Biochemist: How does an antibody grip a surface where greasy side chains lie among charges and amides? The target is a staphylococcal SprT-like protein, possibly just one domain of it.

Target: MNNQELQKLTESIAMNDFNQPFQHRVFFNKRLRTTGGRYMLESHHIEINPKQYETYGKQALIDIIKHELCHYFLHIEGKGYQHKD

Starting Fv: VH: DVQLQESGPSLVKPSQTLSLTCSVTGDSVRRLILSWIRKFPGNRLEYMGFVMSSGETHYNPSLKSRISITRDTSKNQYYLDLNSVTTEDTATYYCANNGGDYWGQGTLVTVSA VL: DIVLTQSPATLSVTPGNSVSLSCRASQSVIFFLHWYQQKSHESPRLLIKYADILESGIPSRFSGSGSGTDFTLSINSVETEDFGMYFCQQNLSSVRTFGGGTKLEIK

Co-folded model of the target and the binder:
């Protein structure tokens, strides 16, 4: 899986499971050692450890993406961006 | 547990507007991502569309000129309006969540003079 | 729109035998391909998500495979309750689409 496919997957999970668009970037970072992924507060980017997909497969990747999207959306909502309900 | 139930008329005349309601229990339409799907005679399924919490709409392009999907969070309801119906709109109409693990029982709508 | 083509349209099988159902996409859906079962007078039931992940509560005789454009649903040792319609569905695009379905019937 390449970064373009990861971007599409993450955008689709955001829409399908969170009812919100993911509007920033996601990419694999091979320098991640022990963490499955991370959300970058300043840039709003998500980084994914490619070893998680390579070692544990599709479900692990999906779960990590959902976890990082939770951080992304909570951070965006904490800034008041989604306070329209 | 989450339950979805469709309601509305079972018979609509050509050129009228078909209006359906999906009532939700066990969760909120604010959190659930709901969609309308229909099954035609002959067992063909068609995804009709959904609306996001932001108000952004995602409609099947073949229906875009005729369809409106809305929700009311205070009533915990999700709505479908389909304008200018013809006999080709005869189908069983379902509401379902985007994950596809919760479906209403469906309501048959016949469009006939 | 992403068109999903299912084959065969009808599949006749004797209970106890194994079958495979095909779904082909007009363009890559990566692995955003899901399988549903619909029996007479019932709503669709999710069987397989993301091409090969078995939904909770679905018997292990069901399995999925494939990626990109070519996908397969397999049923090992078909049981009498398995007869009905089977649909693939993609949600990579916000314009979600279903395949035309495969009817699984008793031989």
């Amino acid at each position: 899986m390449n970064n373009q496919e990861l971007q599409k997957l993450t955008e689709s999970i955001a829409m399908n499971d969170f009812n919100q668009p993911f509007q920033h970037r996601v990419f694999f970072n091979k320098r991640l050692r022990t963490t499955g992924g991370r959300y970058m507060l300043e840039s709003h980017h998500i980084e994914i450890n490619p070893k998680q997909y390579e070692t544990y497969g599709k479900q692990a990747l999906i779960d990590i993406i959902k976890h990082e999207l939770c951080h992304y959306f909570l951070h965006i909502e904490g800034k008041g961006y989604q306070h329209k309900d | 547990d989450v339950q979805l139930q469709e309601s509305g008329p079972s018979l609509v005349k050509p050129s009228q507007t078909l209006s359906l309601t999906c009532s939700v229990t066990g969760d909120s339409v604010r959190r659930l991502i709901l969609s309308w799907i229909r099954k035609f005679p002959g067992n063909r399924l068609e995804y009709m569309g959904f609306v996001m919490s932001s108000g952004e709409t995602h409609y099947n392009p073949s229906l875009k000129s005729r369809i409106s999907i809305t929700r009311d969070t205070s009533k915990n309801q999700y709505y479908l309006d389909l304008n200018s119906v013809t006999t080709e709109d005869t189908a069983t109409y379902y509401c379902a969540n985007n994950g596809g693990d919760y479906w209403g029982q469906g309501t048959l709508v016949t469009v006939s003079a | 729109d992403i068109v999903l083509t299912q084959s065969p349209a009808t599949l006749s099988v004797t209970p106890g035998n194994s079958v495979s159902l095909s779904c082909r996409a007009s363009q890559s859906v990566i692995f955003f391909l899901h399988w549903y079962q619909q029996k007479s007078h019932e709503s669709p039931r999710l069987l397989i998500k993301y091409a090969d992940i078995l939904e909770s509560g679905i018997p292990s005789r069901f399995s999925g495979s494939g990626s990109g454009t070519d996908f397969t649903l397999s049923i090992n040792s078909v049981e009498t309750e398995d007869f009905g319609m089977y649909f693939c569905q993609q949600n990579l695009s916000s314009v979600r689409t279903f395949g035309g379905g495969t009817k699984l019937e008793i031989k």

Structural biologist: It has to cover the hydrocarbon without stranding polar groups. All structures and binding changes here are computed, not measured. Numbering runs sequentially along each chain; HC marks the antibody's heavy chain, LC its light chain, and unprefixed residues are the target's.

Biochemist: HC Ile33 lies against Asn16, Asp17 and Asn19. What would you expect from threonine in its place?

Structural biologist: Binding is predicted to weaken. Threonine only grazes Met15 and Asn19, so the larger, greasier isoleucine seems to fill this space better.

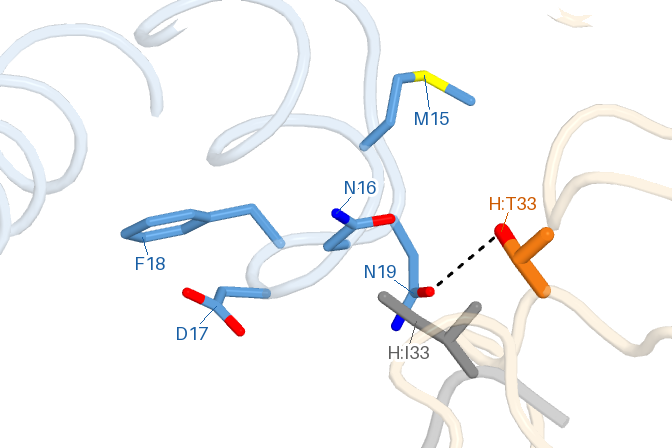
Threonine in place of HC Ile33 near Met15 through Asn19, with the old side chain gray, the new orange and the target blue. Only one of the repeated predictions is pictured each time, with dashes for its possible hydrogen bonds; the text counts only contacts that most of the models share.

Biochemist: HC Leu32 just brushes Asn19. Does asparagine there gain or lose predicted affinity?

Structural biologist: It loses predicted affinity. Its contact is equally faint, HC Arg31 gains a backbone hydrogen bond to Asn19, and LC Ser94 leaves Met15. That offers no clear explanation.

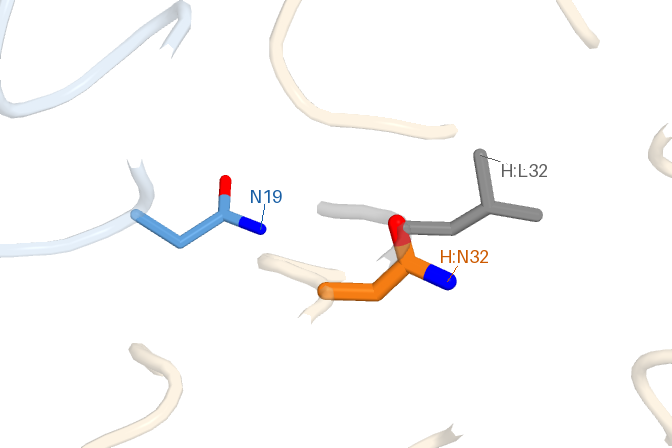
Asparagine in place of HC Leu32, beside Asn19.

Biochemist: HC Ser53 hydrogen-bonds to the backbone of Asn19. Does proline in its place impair modelled binding?

Structural biologist: Yes, severely in the prediction, which yields no reliable complex. Proline cannot donate a hydrogen bond and may also distort the loop.

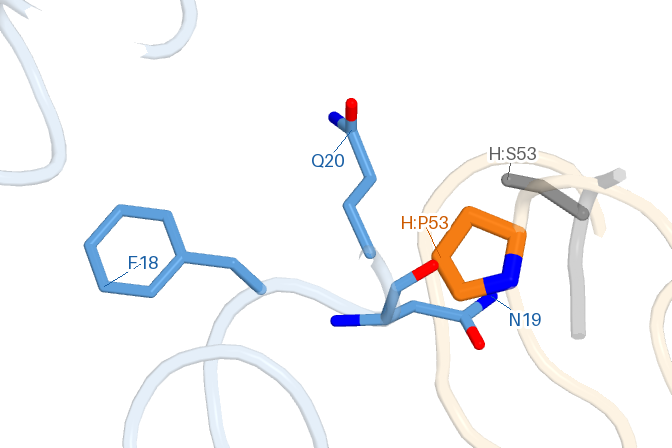
Proline in place of HC Ser53, laid onto the earlier pose near Phe18, Asn19 and Gln20.

Biochemist: LC Phe32 rests on Leu9 and Ser12. Is weaker binding predicted with histidine?

Structural biologist: No, comparable binding is predicted. Histidine touches the same pair, so one flat ring apparently substitutes for another. Phenylalanine stays.

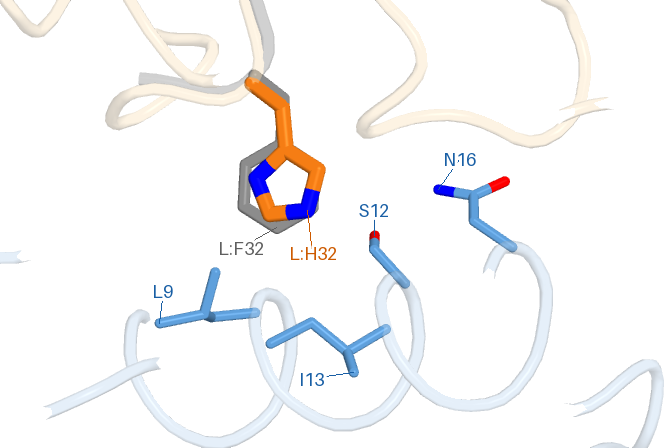
Histidine in place of LC Phe32, near Leu9, Ser12, Ile13 and Asn16.

Biochemist: Say we put arginine in place of LC Ile30, which touches Glu5 and Lys8. Gain, loss or no change?

Structural biologist: A large predicted loss, with no trustworthy placement of the antibody. A long cation may be a poor replacement for compact hydrocarbon near Lys8.

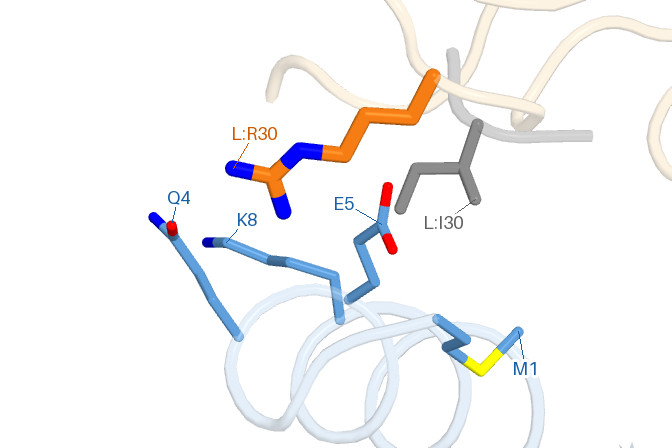
Arginine in place of LC Ile30, near Met1, Gln4, Glu5 and Lys8.

Biochemist: LC Asp52 forms a salt bridge with Lys58. What should arginine there do?

Structural biologist: It is expected to weaken binding greatly. No dependable pose emerges, presumably because the swap turns attraction into repulsion.

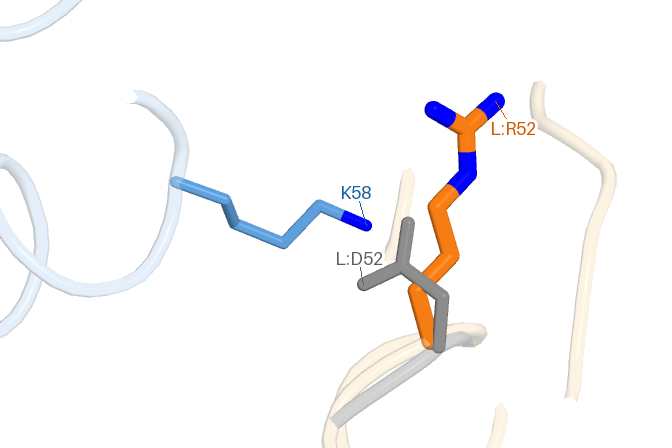
Arginine in place of LC Asp52, laid onto the earlier pose beside Lys58.

Biochemist: LC Phe31 nestles against Met1, Leu9 and Lys58. Does computed affinity rise or fall with aspartate?

Structural biologist: Predicted affinity falls sharply, and the docking becomes uncertain. Even with lysine nearby, a short carboxylate probably cannot replace a ring among these greasy chains.

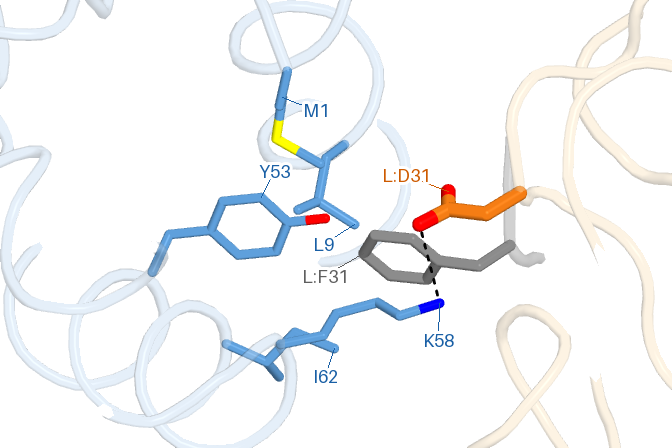
Aspartate in place of LC Phe31, near Met1, Leu9, Tyr53, Lys58 and Ile62.

Biochemist: Does leucine in place of LC Phe32, over Leu9 and Ser12, impair predicted binding?

Structural biologist: No, it improves modelled binding, giving the best design so far. Leucine keeps both contacts, while LC Lys49 gains a salt bridge to Asp17, LC Tyr50 reaches Ile13, and LC Asn91 gains a hydrogen bond to Ser12. HC Met52 and LC Ser94 lose contacts. Perhaps a branched side chain lets the light chain settle better than either ring does.

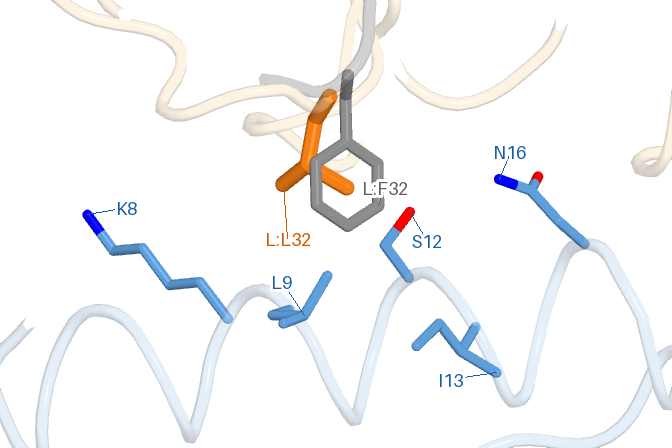
Leucine in place of LC Phe32, near Lys8, Leu9, Ser12, Ile13 and Asn16.

Biochemist: In that design, HC Asn98 skims Met15, Asn16 and Asn19. Is a design with glycine there predicted to bind less well?

Structural biologist: Yes, weaker binding is predicted. The faint contacts persist and HC Ile33 reaches Gln20, but LC Arg96 loses its hydrogen bond to Asn16. Glycine may loosen the loop.

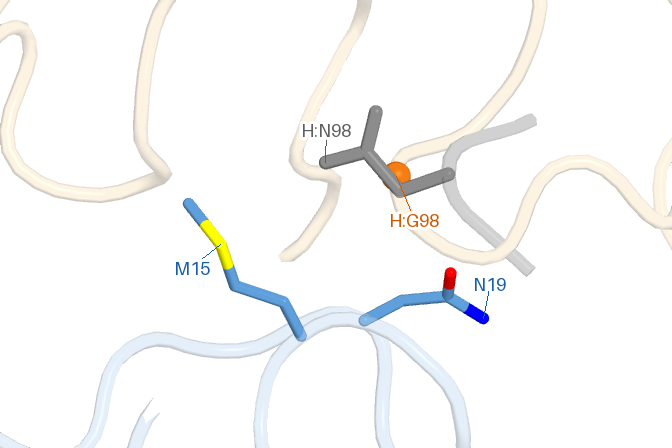
Glycine in place of HC Asn98, near Met15 and Asn19.

Biochemist: LC Asn91 hydrogen-bonds to Ser12 and Asn16. Suppose it becomes aspartate?

Structural biologist: A predicted gain, and we carry it forward alongside LC Leu32. The partners are unchanged, but a carboxylate may accept stronger hydrogen bonds from their hydroxyl and amide.

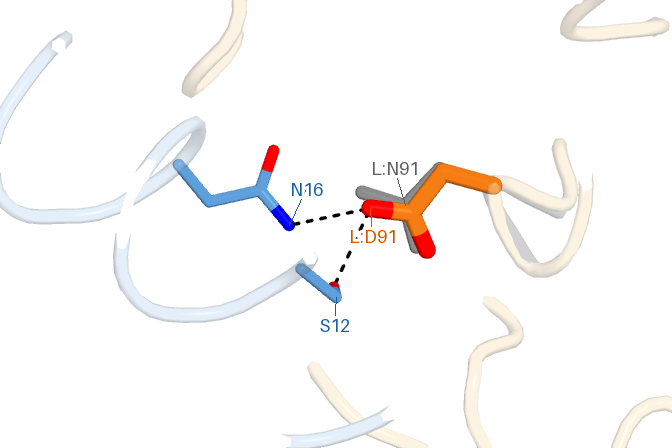
Aspartate in place of LC Asn91, beside Ser12 and Asn16.

Biochemist: LC Arg96 also hydrogen-bonds to Asn16. What do you expect of tyrosine there?

Structural biologist: No real change in predicted binding. Tyrosine gives up that bond and only brushes Met15, suggesting the bond is dispensable. Arginine stays.

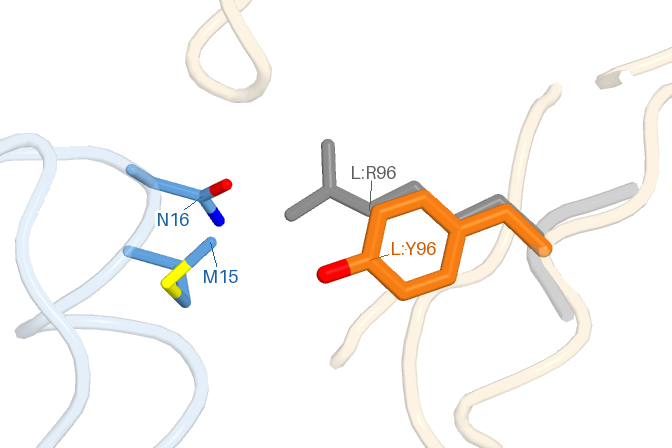
Tyrosine in place of LC Arg96, near Met15 and Asn16.

Biochemist: LC Leu92 now leans on Lys8. Does isoleucine gain or lose computed affinity?

Structural biologist: Neither, by prediction. It meets Lys8 too, presumably offering much the same surface, so the swap is not kept.

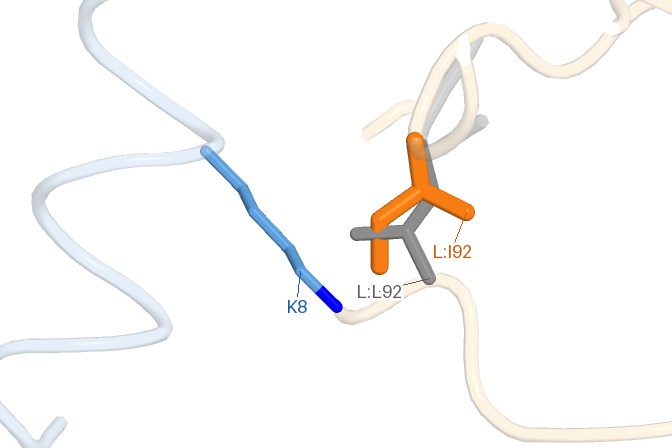
Isoleucine in place of LC Leu92, beside Lys8.

Biochemist: LC Ile30 currently touches Glu5. Is lysine in its place expected to impair binding?

Structural biologist: Yes, modelled binding suffers. Lysine keeps the contact and adds a salt bridge to Glu5, but that pairing may not repay the cost of ordering and partly desolvating a flexible cation.

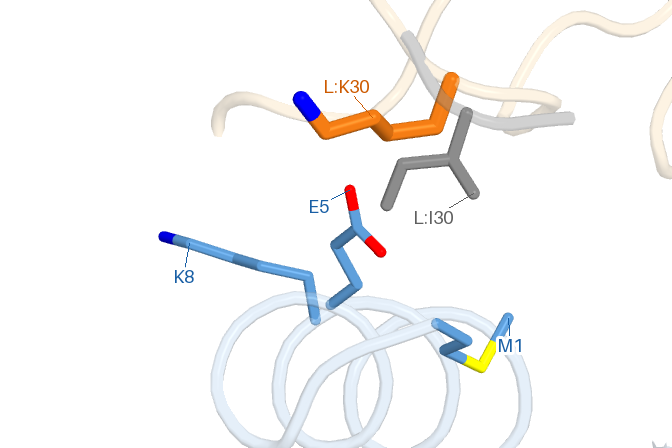
Lysine in place of LC Ile30, near Met1, Glu5 and Lys8.

Biochemist: HC Gly99 lightly touches Met15, Asn16 and Asn19. Would weaker binding be expected with serine?

Structural biologist: Yes, that is the prediction. Serine presses against Asn16, while LC Leu32 loses a contact with Lys8. Even this small addition may nudge the antibody out of position.

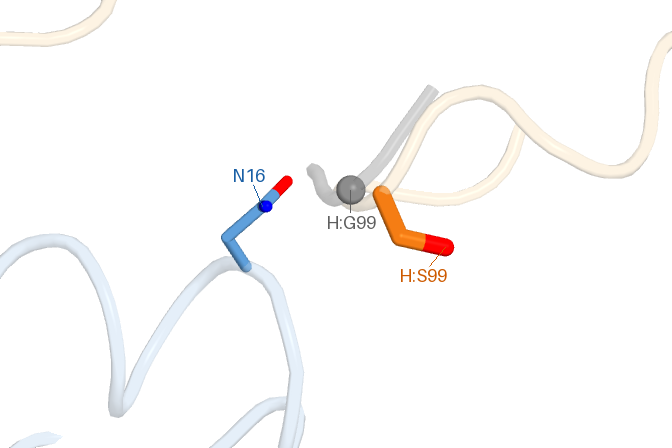
Serine in place of HC Gly99, beside Asn16.

Biochemist: Say arginine replaces LC Ile30, against Glu5, this time in the best design so far. Gain or loss?

Structural biologist: A predicted loss, though milder than before. Arginine forms a salt bridge with Glu5 and a hydrogen bond with Tyr53, and HC Asn97 engages Asn19. As with lysine, extra polar contacts apparently fail to compensate for losing isoleucine.

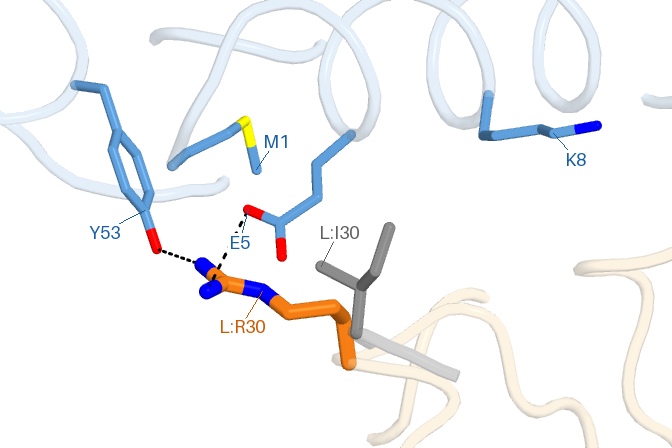
Arginine in place of LC Ile30, near Met1, Glu5, Lys8 and Tyr53.

Biochemist: LC Tyr50 covers Ile13 and Ile62, hydrogen-bonds to Asn16 and Asp17, and makes a backbone hydrogen bond with Lys58. What would aspartate do?

Structural biologist: It is predicted to weaken binding drastically; no credible pose remains. The swap likely uncovers both isoleucines and brings negative charge toward Asp17.

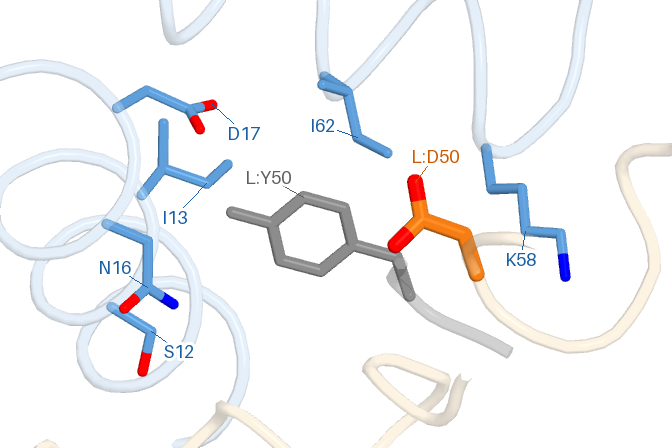
Aspartate in place of LC Tyr50, near Ser12, Ile13, Asn16, Asp17, Lys58 and Ile62.

Biochemist: With phenylalanine in place of LC Leu92, against Lys8, is modelled affinity gained or lost?

Structural biologist: Predicted affinity is gained, and the swap is kept. The ring still lies on Lys8, although LC Tyr50 loses its hydrogen bond to Asn16. An aromatic face may suit lysine's hydrocarbon stem and charged tip better than leucine or isoleucine does.

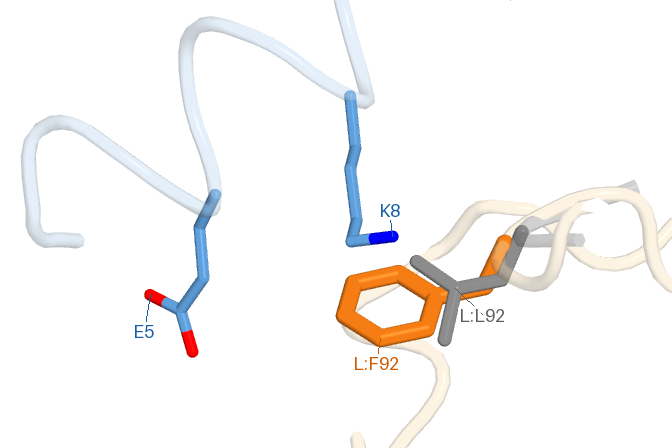
Phenylalanine in place of LC Leu92, near Glu5 and Lys8.

Biochemist: Which design comes out best overall?

Structural biologist: The one combining LC Leu32, LC Asp91 and LC Phe92. It is predicted to bind far better than the starting antibody, with a confidently modelled interface.

Final Fv: VH: DVQLQESGPSLVKPSQTLSLTCSVTGDSVRRLILSWIRKFPGNRLEYMGFVMSSGETHYNPSLKSRISITRDTSKNQYYLDLNSVTTEDTATYYCANNGGDYWGQGTLVTVSA VL: DIVLTQSPATLSVTPGNSVSLSCRASQSVIFLLHWYQQKSHESPRLLIKYADILESGIPSRFSGSGSGTDFTLSINSVETEDFGMYFCQQDFSSVRTFGGGTKLEIK

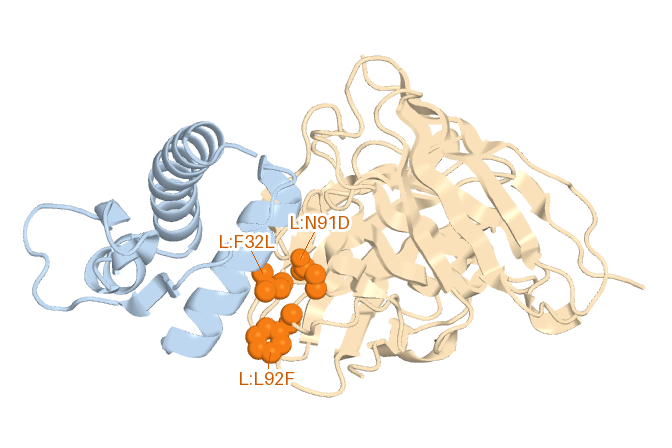
The final complex, with the target pale blue, the antibody pale orange and the side chains that differ from the start as orange spheres.

Biochemist: So what does this target want from a binder?

Structural biologist: The predictions favor hydrophobic cover for its helices: LC Phe31 over Met1 and Leu9, LC Tyr50 over Ile13 and Ile62, leucine at LC 32 against Leu9 and Ser12, an aromatic ring at LC 92 against Lys8, and compact LC Ile30 beside Glu5. They favor carboxylates with specific partners, LC Asp52 with Lys58 and LC Asp91 with Ser12 and Asn16, while LC Lys49 pairs with Asp17. Around Met15 and Asn19, they favor keeping HC Ile33, HC Ser53, HC Asn98 and HC Gly99, plus HC Leu32 for unclear reasons.

They argue against aspartate replacing the rings at LC 31 or LC 50, arginine facing Lys58, proline at HC 53, and long cations at LC 30, even when those form a salt bridge.